# A helical minibinder for the repressor Rex

The target was the redox-sensing transcriptional repressor Rex from Synergistaceae: MDDAKPLSISRQSLQRMPIYLENLKKLRAAGKSHVSAAFLAGELGLHPVQVRKDLAAVSSVDGNPRIGFALAGLIEDMEDFLGCNNANEAVVVGVGNLGRALLSYKNFAGYGLSIIAGFDSDPAVAGTTVHGKEIFSASRITELCGRFGVHIGIITTPASSAQEVCDAMLLGGIKAIWNFAPLHLNIPDDIIITNENLAASFAALSGRLRQQRDAPKL

The starting binder had 89 residues: MSPAARRRIRRLRRVVRRAKRRLREIYRALKRVRGPLSPEEQAALDELRDLGLETTRIYRENLEGLGREAYNSFFHTWAAGFNRLVRAR

Predicted structure:
Amino acid sequence: MDDAKPLSISRQSLQRMPIYLENLKKLRAAGKSHVSAAFLAGELGLHPVQVRKDLAAVSSVDGNPRIGFALAGLIEDMEDFLGCNNANEAVVVGVGNLGRALLSYKNFAGYGLSIIAGFDSDPAVAGTTVHGKEIFSASRITELCGRFGVHIGIITTPASSAQEVCDAMLLGGIKAIWNFAPLHLNIPDDIIITNENLAASFAALSGRLRQQRDAPKL
Amino acid sequence: MSPAARRRIRRLRRVVRRAKRRLREIYRALKRVRGPLSPEEQAALDELRDLGLETTRIYRENLEGLGREAYNSFFHTWAAGFNRLVRAR
């Protein structure tokens, strides 16, 4: 009798899954047919026990003790787990440099994400297209999110408008927010949110570089 | 909490209660409408949106006093009602 797979996985485990998937696809492209958890852990600098637990939680079949997991099946199972095979439609609010880059990024489709439209408050931007995606007035966020039936909203506005934009998106039926504005958003507890802070990431990198330059040289 | 802060929170609860009553009135009136909205009915739908967003802002800025559970309950009830009316069109 086959054991049921866990219905939930830790946030940290979820964050590792896309990295696994990318590397599994590279191994398949290199002609490998199987992978062990130990091999994958070695490639990624991770602990083998953790990787084994992560793969077991996702795989529909047990790995072979001698040769590991079949790559084709494991990739398929991981894509299904992450929802990569189900189109998840999203909108972008804020069509500046970052918003335009996200609208143009082709690799999102491999993860099941389709950005179908953008919104901007600038009347010079509203009514234009970016990479075949229509840009609407920000005044229509709630109406059109509701009409499109989208549940994922991406915020690339300045911090000063991010909360107002968030409120409008949530009212329109958005359930998951990918926030690039450097602002803590106050949202209902059941809304899924991922916050990105590019400036903080650069500051951490810059600090590490300064420490390296200030370290004694032998 | 200070006596002044407690008085402010009581006032905000009354404001929210009035807003919720008005939102329910608008929702019930628009729920009865069949077909496209008249200009007056569209203005009522706009009021439902705007008053709901303002009430959301009041909760968001006063979560400690008004309560996060009350905020969550209000948002889900109002957003579901608004979306039902929009999608029916």

The site on Rex combined a helical surface, bearing Thr142, Asp167, Leu170 and Leu171, with a loop running from Asn186 through Asp190. It offered nonpolar side chains, acidic groups and exposed backbone to the binder's second and third helices. All structures and binding outcomes described here were computed, and none was measured. Each step modified the baseline, meaning the best design up to that point.

Step 1. Changing binder Arg68 to His and Asn72 to Ile was predicted to diminish binding. In the third helix, Arg68 had formed a salt bridge with target Asp189 and a hydrogen bond to the Ile187 backbone, while Asn72 had hydrogen-bonded to Asp189. The variant could not be placed reliably on Rex. Loss of these polar links was a plausible cause, though neither substitution was isolated.

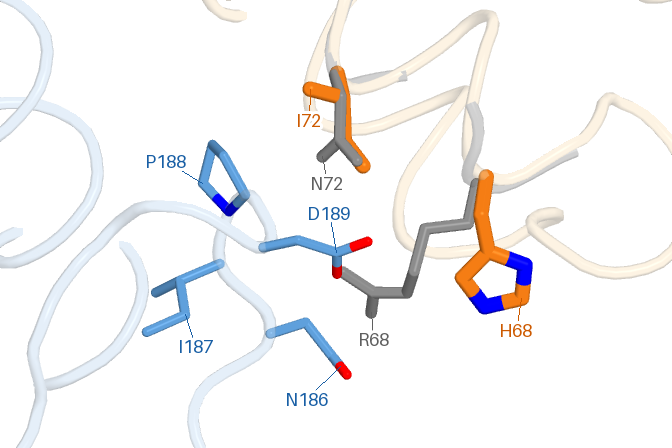
Arg68 to His and Asn72 to Ile near target Asn186 through Asp189, with old side chains gray, new ones orange and target residues blue. Here and below, any dashes link polar atoms that lie close in one sampled model; the discussion ignores those that don't recur across predictions.

Step 2. Arg60 to Leu, in the binder's second helix, diminished predicted binding. The arginine had lain against target Gln163 and Asn186 and paired with Asp167. Leucine has no charge to offer that aspartate, which may explain the result, but the variant's pose was uncertain.

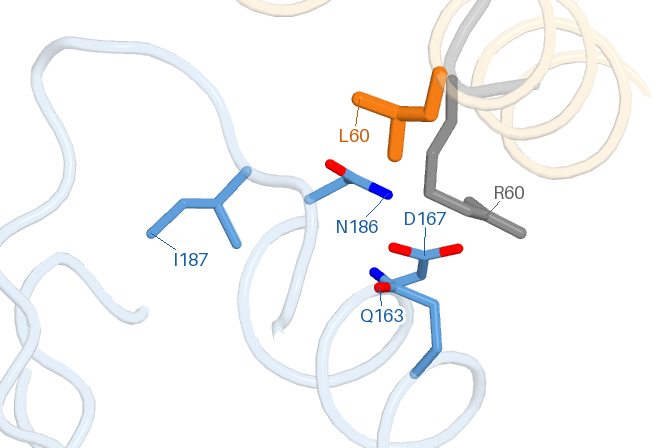
Arg60 to Leu, overlaid on the baseline pose near target Gln163, Asp167 and Asn186.

Step 3. Modelled binding fell when binder Tyr71 to Met was combined with Phe82 to Thr. Tyr71 had hydrogen-bonded to the backbone of target Asn186 and rested on Ile187 and Pro188, while Phe82 had covered target Thr142 and Leu171. No dependable complex emerged, and either the missing hydroxyl or the loss of ring surface could have been responsible.

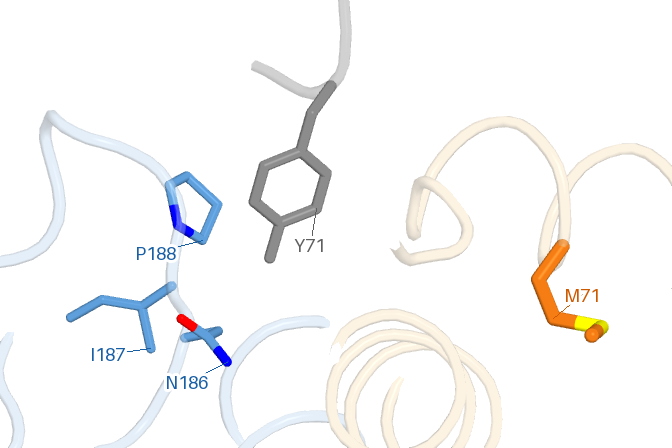
Tyr71 to Met, overlaid on the baseline pose near target Asn186, Ile187 and Pro188.

Step 4. Binder Arg68 to Ala with Ala79 to Ser was predicted to diminish binding. The first substitution removed the side chain that had reached target Asp189, and the second put a hydroxyl where a methyl group had met target Leu171. With no reliable pose, their contributions remained unresolved.

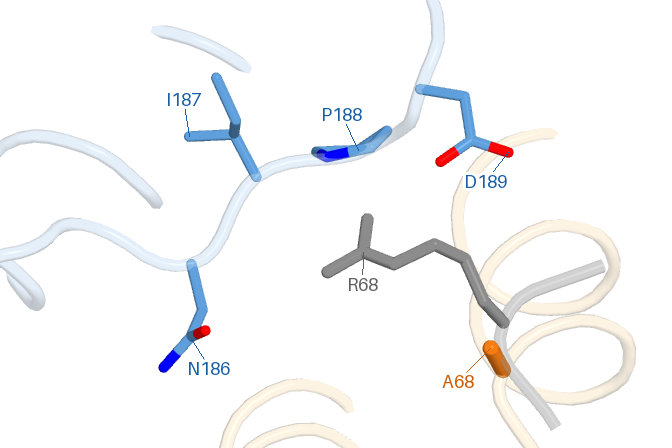
Arg68 to Ala beside target Asn186 through Asp189.

Step 5. Together, binder Arg60 to Met and His76 to Leu diminished computed binding. Both exchanged a polar partner of a target aspartate, Asp167 and Asp190 respectively, for a nonpolar side chain. This probably suited the acidic surface poorly, although the new contacts could not be established.

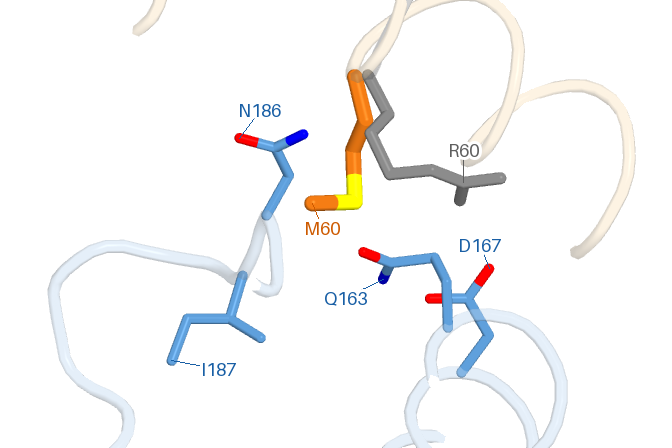
Arg60 to Met, overlaid on the baseline pose near target Gln163, Asp167 and Asn186.

Step 6. On its own, binder Asn72 to Arg was predicted to diminish binding. Asparagine had touched target Pro188 and hydrogen-bonded to both the backbone and the side chain of Asp189. The variant had no well-defined pose, but the result suggested that a short amide's geometry mattered more here than a complementary charge.

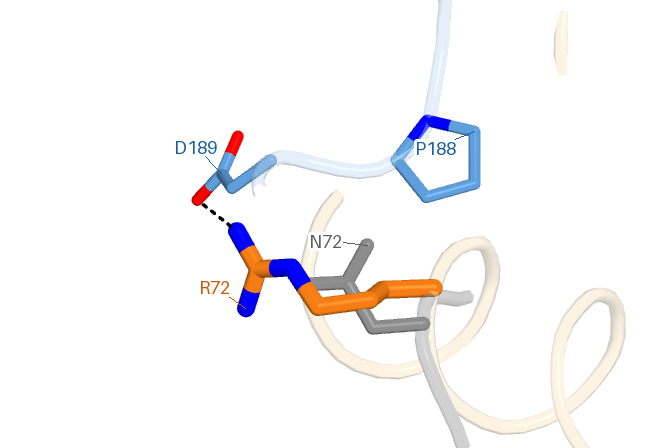
Asn72 to Arg beside target Pro188 and Asp189.

Step 7. Pairing binder Arg60 to Val with Phe82 to Met diminished predicted binding. Valine could not keep the salt bridge to target Asp167, and methionine replaced the ring over target Thr142 and Leu171 with a flexible chain. Either might have contributed, and the pose was uncertain. The starting design remained the baseline.

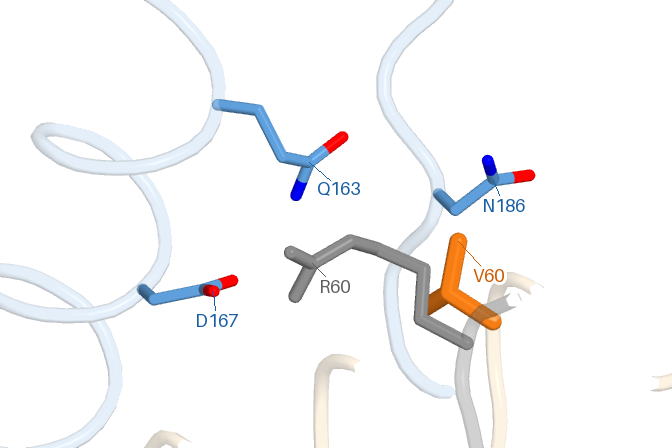
Arg60 to Val, overlaid on the baseline pose near target Gln163, Asp167 and Asn186.

Step 8. Binder Trp78 to Leu with Arg89 to Gln was predicted to boost binding greatly. Leu78, in the third helix, met target Leu171 as tryptophan had, while the terminal position 89 made no lasting contact in either form. Binder Val86 gained contact with target Gly146, and binder Asn72 lost contact with Pro188. The smaller leucine may have let the helix settle better, but its effect was not isolated. Both substitutions entered the baseline.

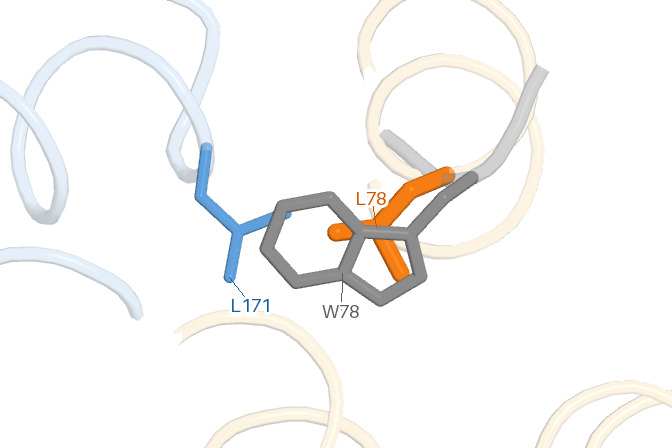
Trp78 to Leu beside target Leu171.

Step 9. Pro3 to Glu, in the binder's first helix, left predicted binding essentially unchanged. Neither residue engaged Rex steadily, consistent with a position outside the interface. The baseline kept proline.

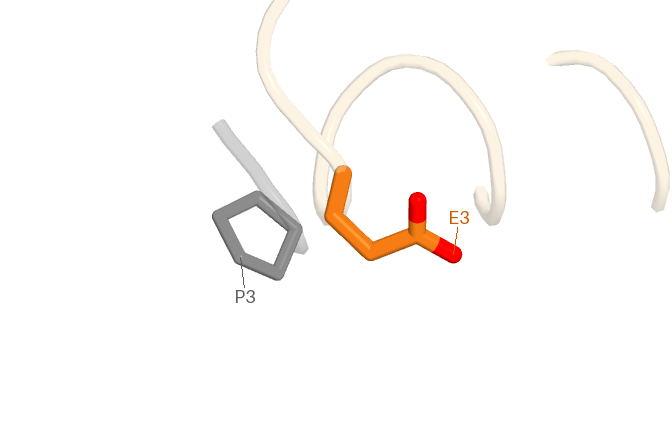
Pro3 to Glu, with no target residue near enough to be drawn.

Step 10. A boost in predicted binding followed binder Phe82 to Tyr. Both rings lay against target Thr142 and Leu171, and binder Val86 lost its contact with Gly146, so the contacts did not explain the gain. Tyrosine does preserve aromatic packing while adding a group capable of hydrogen bonding. Tyr82 was carried forward.

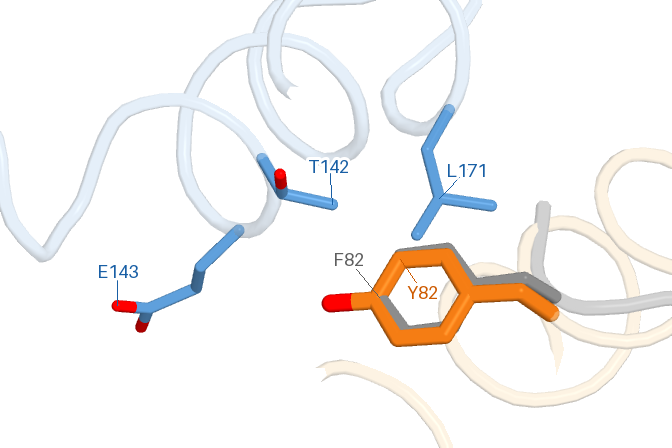
Phe82 to Tyr beside target Thr142, Glu143 and Leu171.

Step 11. Binder Arg49 to Gln with Tyr82 to Ile sharply diminished modelled binding. Both original residues had touched target Thr142, and Tyr82 had also reached Leu171. Shorter side chains may have left this patch poorly covered, but the variant could not be positioned with confidence. Neither substitution was retained.

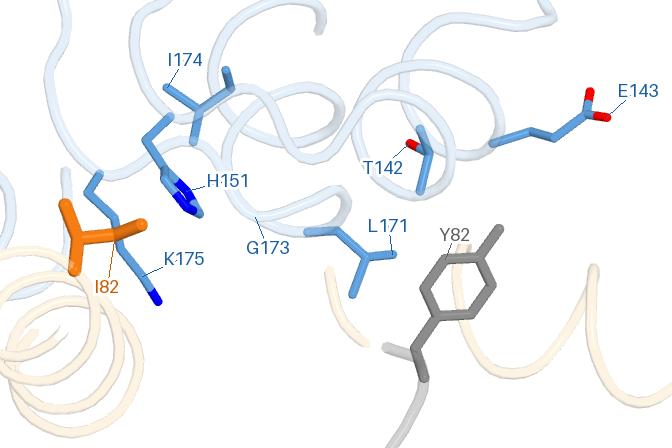
Tyr82 to Ile, overlaid on the baseline pose near target residues including Thr142, Glu143 and Leu171.

Step 12. Phe75 to His, in the binder's third helix, was predicted to boost binding. Histidine kept the contacts with target Leu170 and Pro188 but gave up Leu171. Elsewhere, binder Thr56, Asn83 and Val86 gained contacts with target Asp167, Gly172 and Gly146, respectively. The smaller, more polar ring may have allowed both helices to fit more closely. His75 joined the baseline.

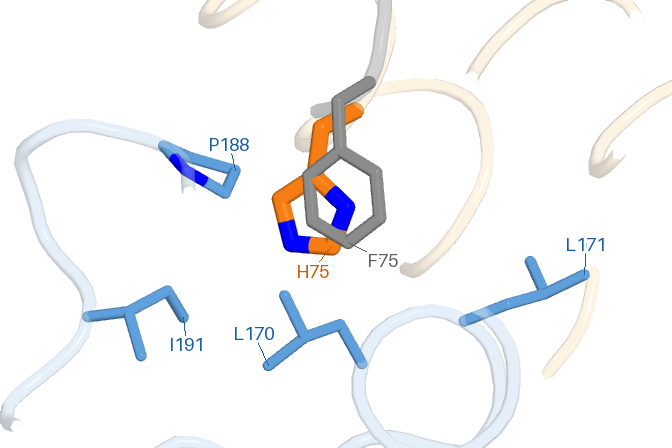
Phe75 to His among target Leu170, Leu171, Pro188 and Ile191.

Step 13. Computed binding dropped steeply with binder Arg60 to Ala. The salt bridge to target Asp167 disappeared, along with the arginine's packing against Gln163, Asp167 and Asn186. Ala60 made a backbone hydrogen bond to Asn186, and binder Leu63 and Tyr71 gained packing on that residue, but these contacts apparently could not replace the long, charged side chain. Arg60 stayed.

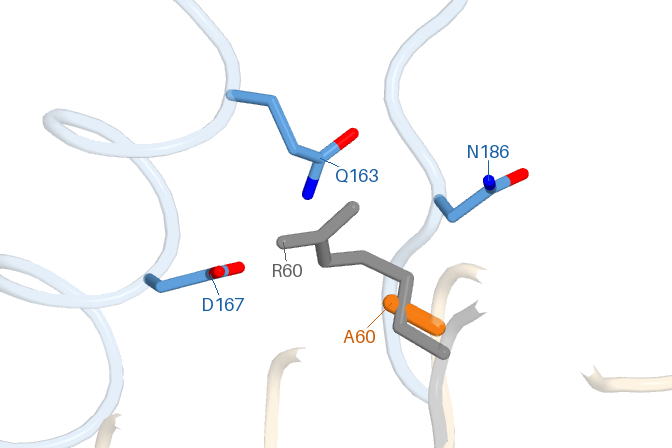
Arg60 to Ala beside target Gln163, Asp167 and Asn186.

Step 14. Binder Arg68 to Glu with Leu78 to Tyr was predicted to diminish binding greatly. Glu68 had no steady hold on the target loop, plausibly because Asp189 repelled it. Tyr78 still touched target Leu171, but binder Tyr82 traded Leu171 for Glu143, and binder Tyr71 lost its hydrogen bond to Asn186. Charge reversal and added bulk could both have contributed, and neither change was kept.

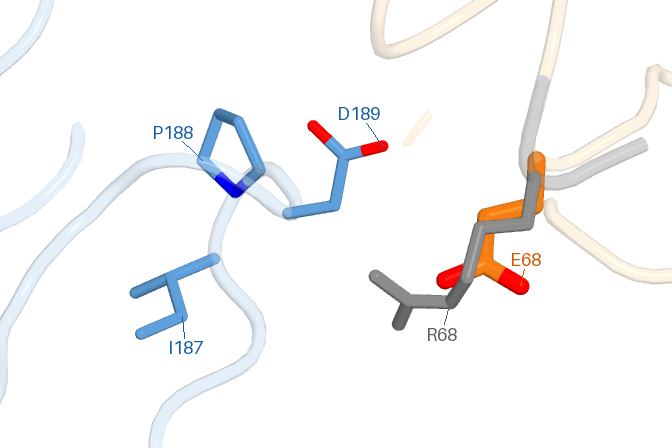
Arg68 to Glu beside target Ile187, Pro188 and Asp189.

Step 15. Binder Arg60 to Lys strongly diminished predicted binding. Lysine preserved the salt bridge to target Asp167 and the contact with Asn186, but no longer packed against Gln163 or Asp167. Binder Thr56 also parted from Asp167, and Tyr71 lost its hydrogen bond to the target backbone. Charge alone thus seemed insufficient, with arginine's reach and flat guanidinium group probably contributing. The baseline stood.

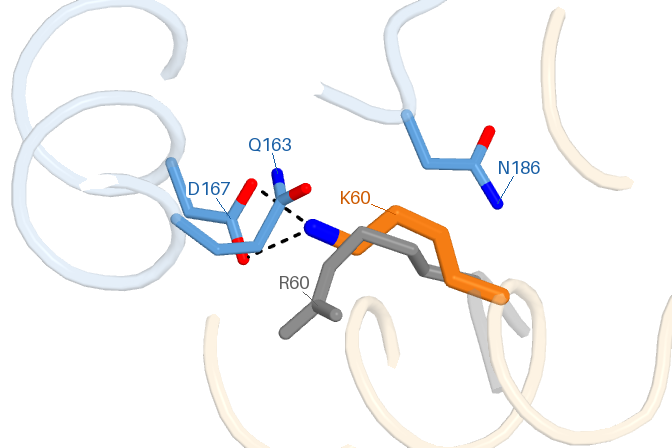
Arg60 to Lys beside target Gln163, Asp167 and Asn186.

Step 16. With binder Tyr71 to Val, modelled binding was greatly diminished. Valine only grazed target Asn186, whereas tyrosine had bonded to its backbone and lain across Ile187 and Pro188. Despite some new contacts elsewhere, binder Arg68 lost its salt bridge to target Asp189, and Asn72 its bond to that residue's backbone. The tyrosine, which was retained, may therefore have helped align its neighbors with the loop.

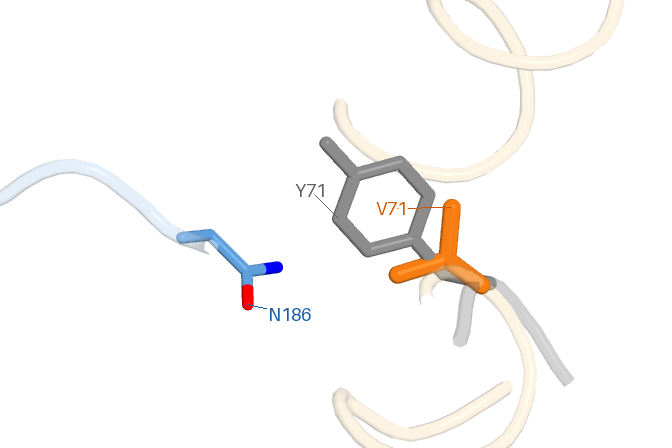
Tyr71 to Val beside target Asn186, with the earlier binder overlaid on the new pose.

The best design came from step 12 and carried Phe75 to His, Trp78 to Leu, Phe82 to Tyr and Arg89 to Gln. Its interface was modelled with confidence, and it was predicted to bind far better than the start.

Its sequence was: MSPAARRRIRRLRRVVRRAKRRLREIYRALKRVRGPLSPEEQAALDELRDLGLETTRIYRENLEGLGREAYNSFHHTLAAGYNRLVRAQ

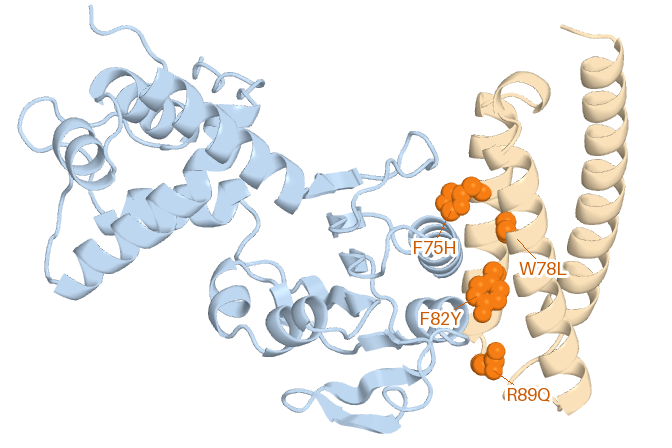
The final complex, with Rex pale blue, the binder pale orange and side chains that differ from the start shown as orange spheres.

On the polar side of the site, the predictions favored binder Arg60 against target Asp167, with binder Arg68, Tyr71 and Asn72 holding the loop from Asn186 to Asp189 through backbone hydrogen bonds, ring packing and a salt bridge. Around target Leu170 and Leu171, they favored moderate bulk: histidine at binder position 75 and, on the evidence of paired substitutions, leucine at 78. Tyrosine was preferred at 82, where in the final model it spanned target Thr142 and Leu171 and hydrogen-bonded to the Glu143 backbone. Binder Arg49, Leu53, Thr56, Asn83 and Val86 completed the interface.

The predictions argued against replacing Arg60, even with lysine, shrinking Tyr71 to valine or lengthening Asn72 to arginine. Less directly, because those changes came in pairs, they also disfavored removing or reversing the charge at 68, placing a large ring at 78 and giving up the ring at 82.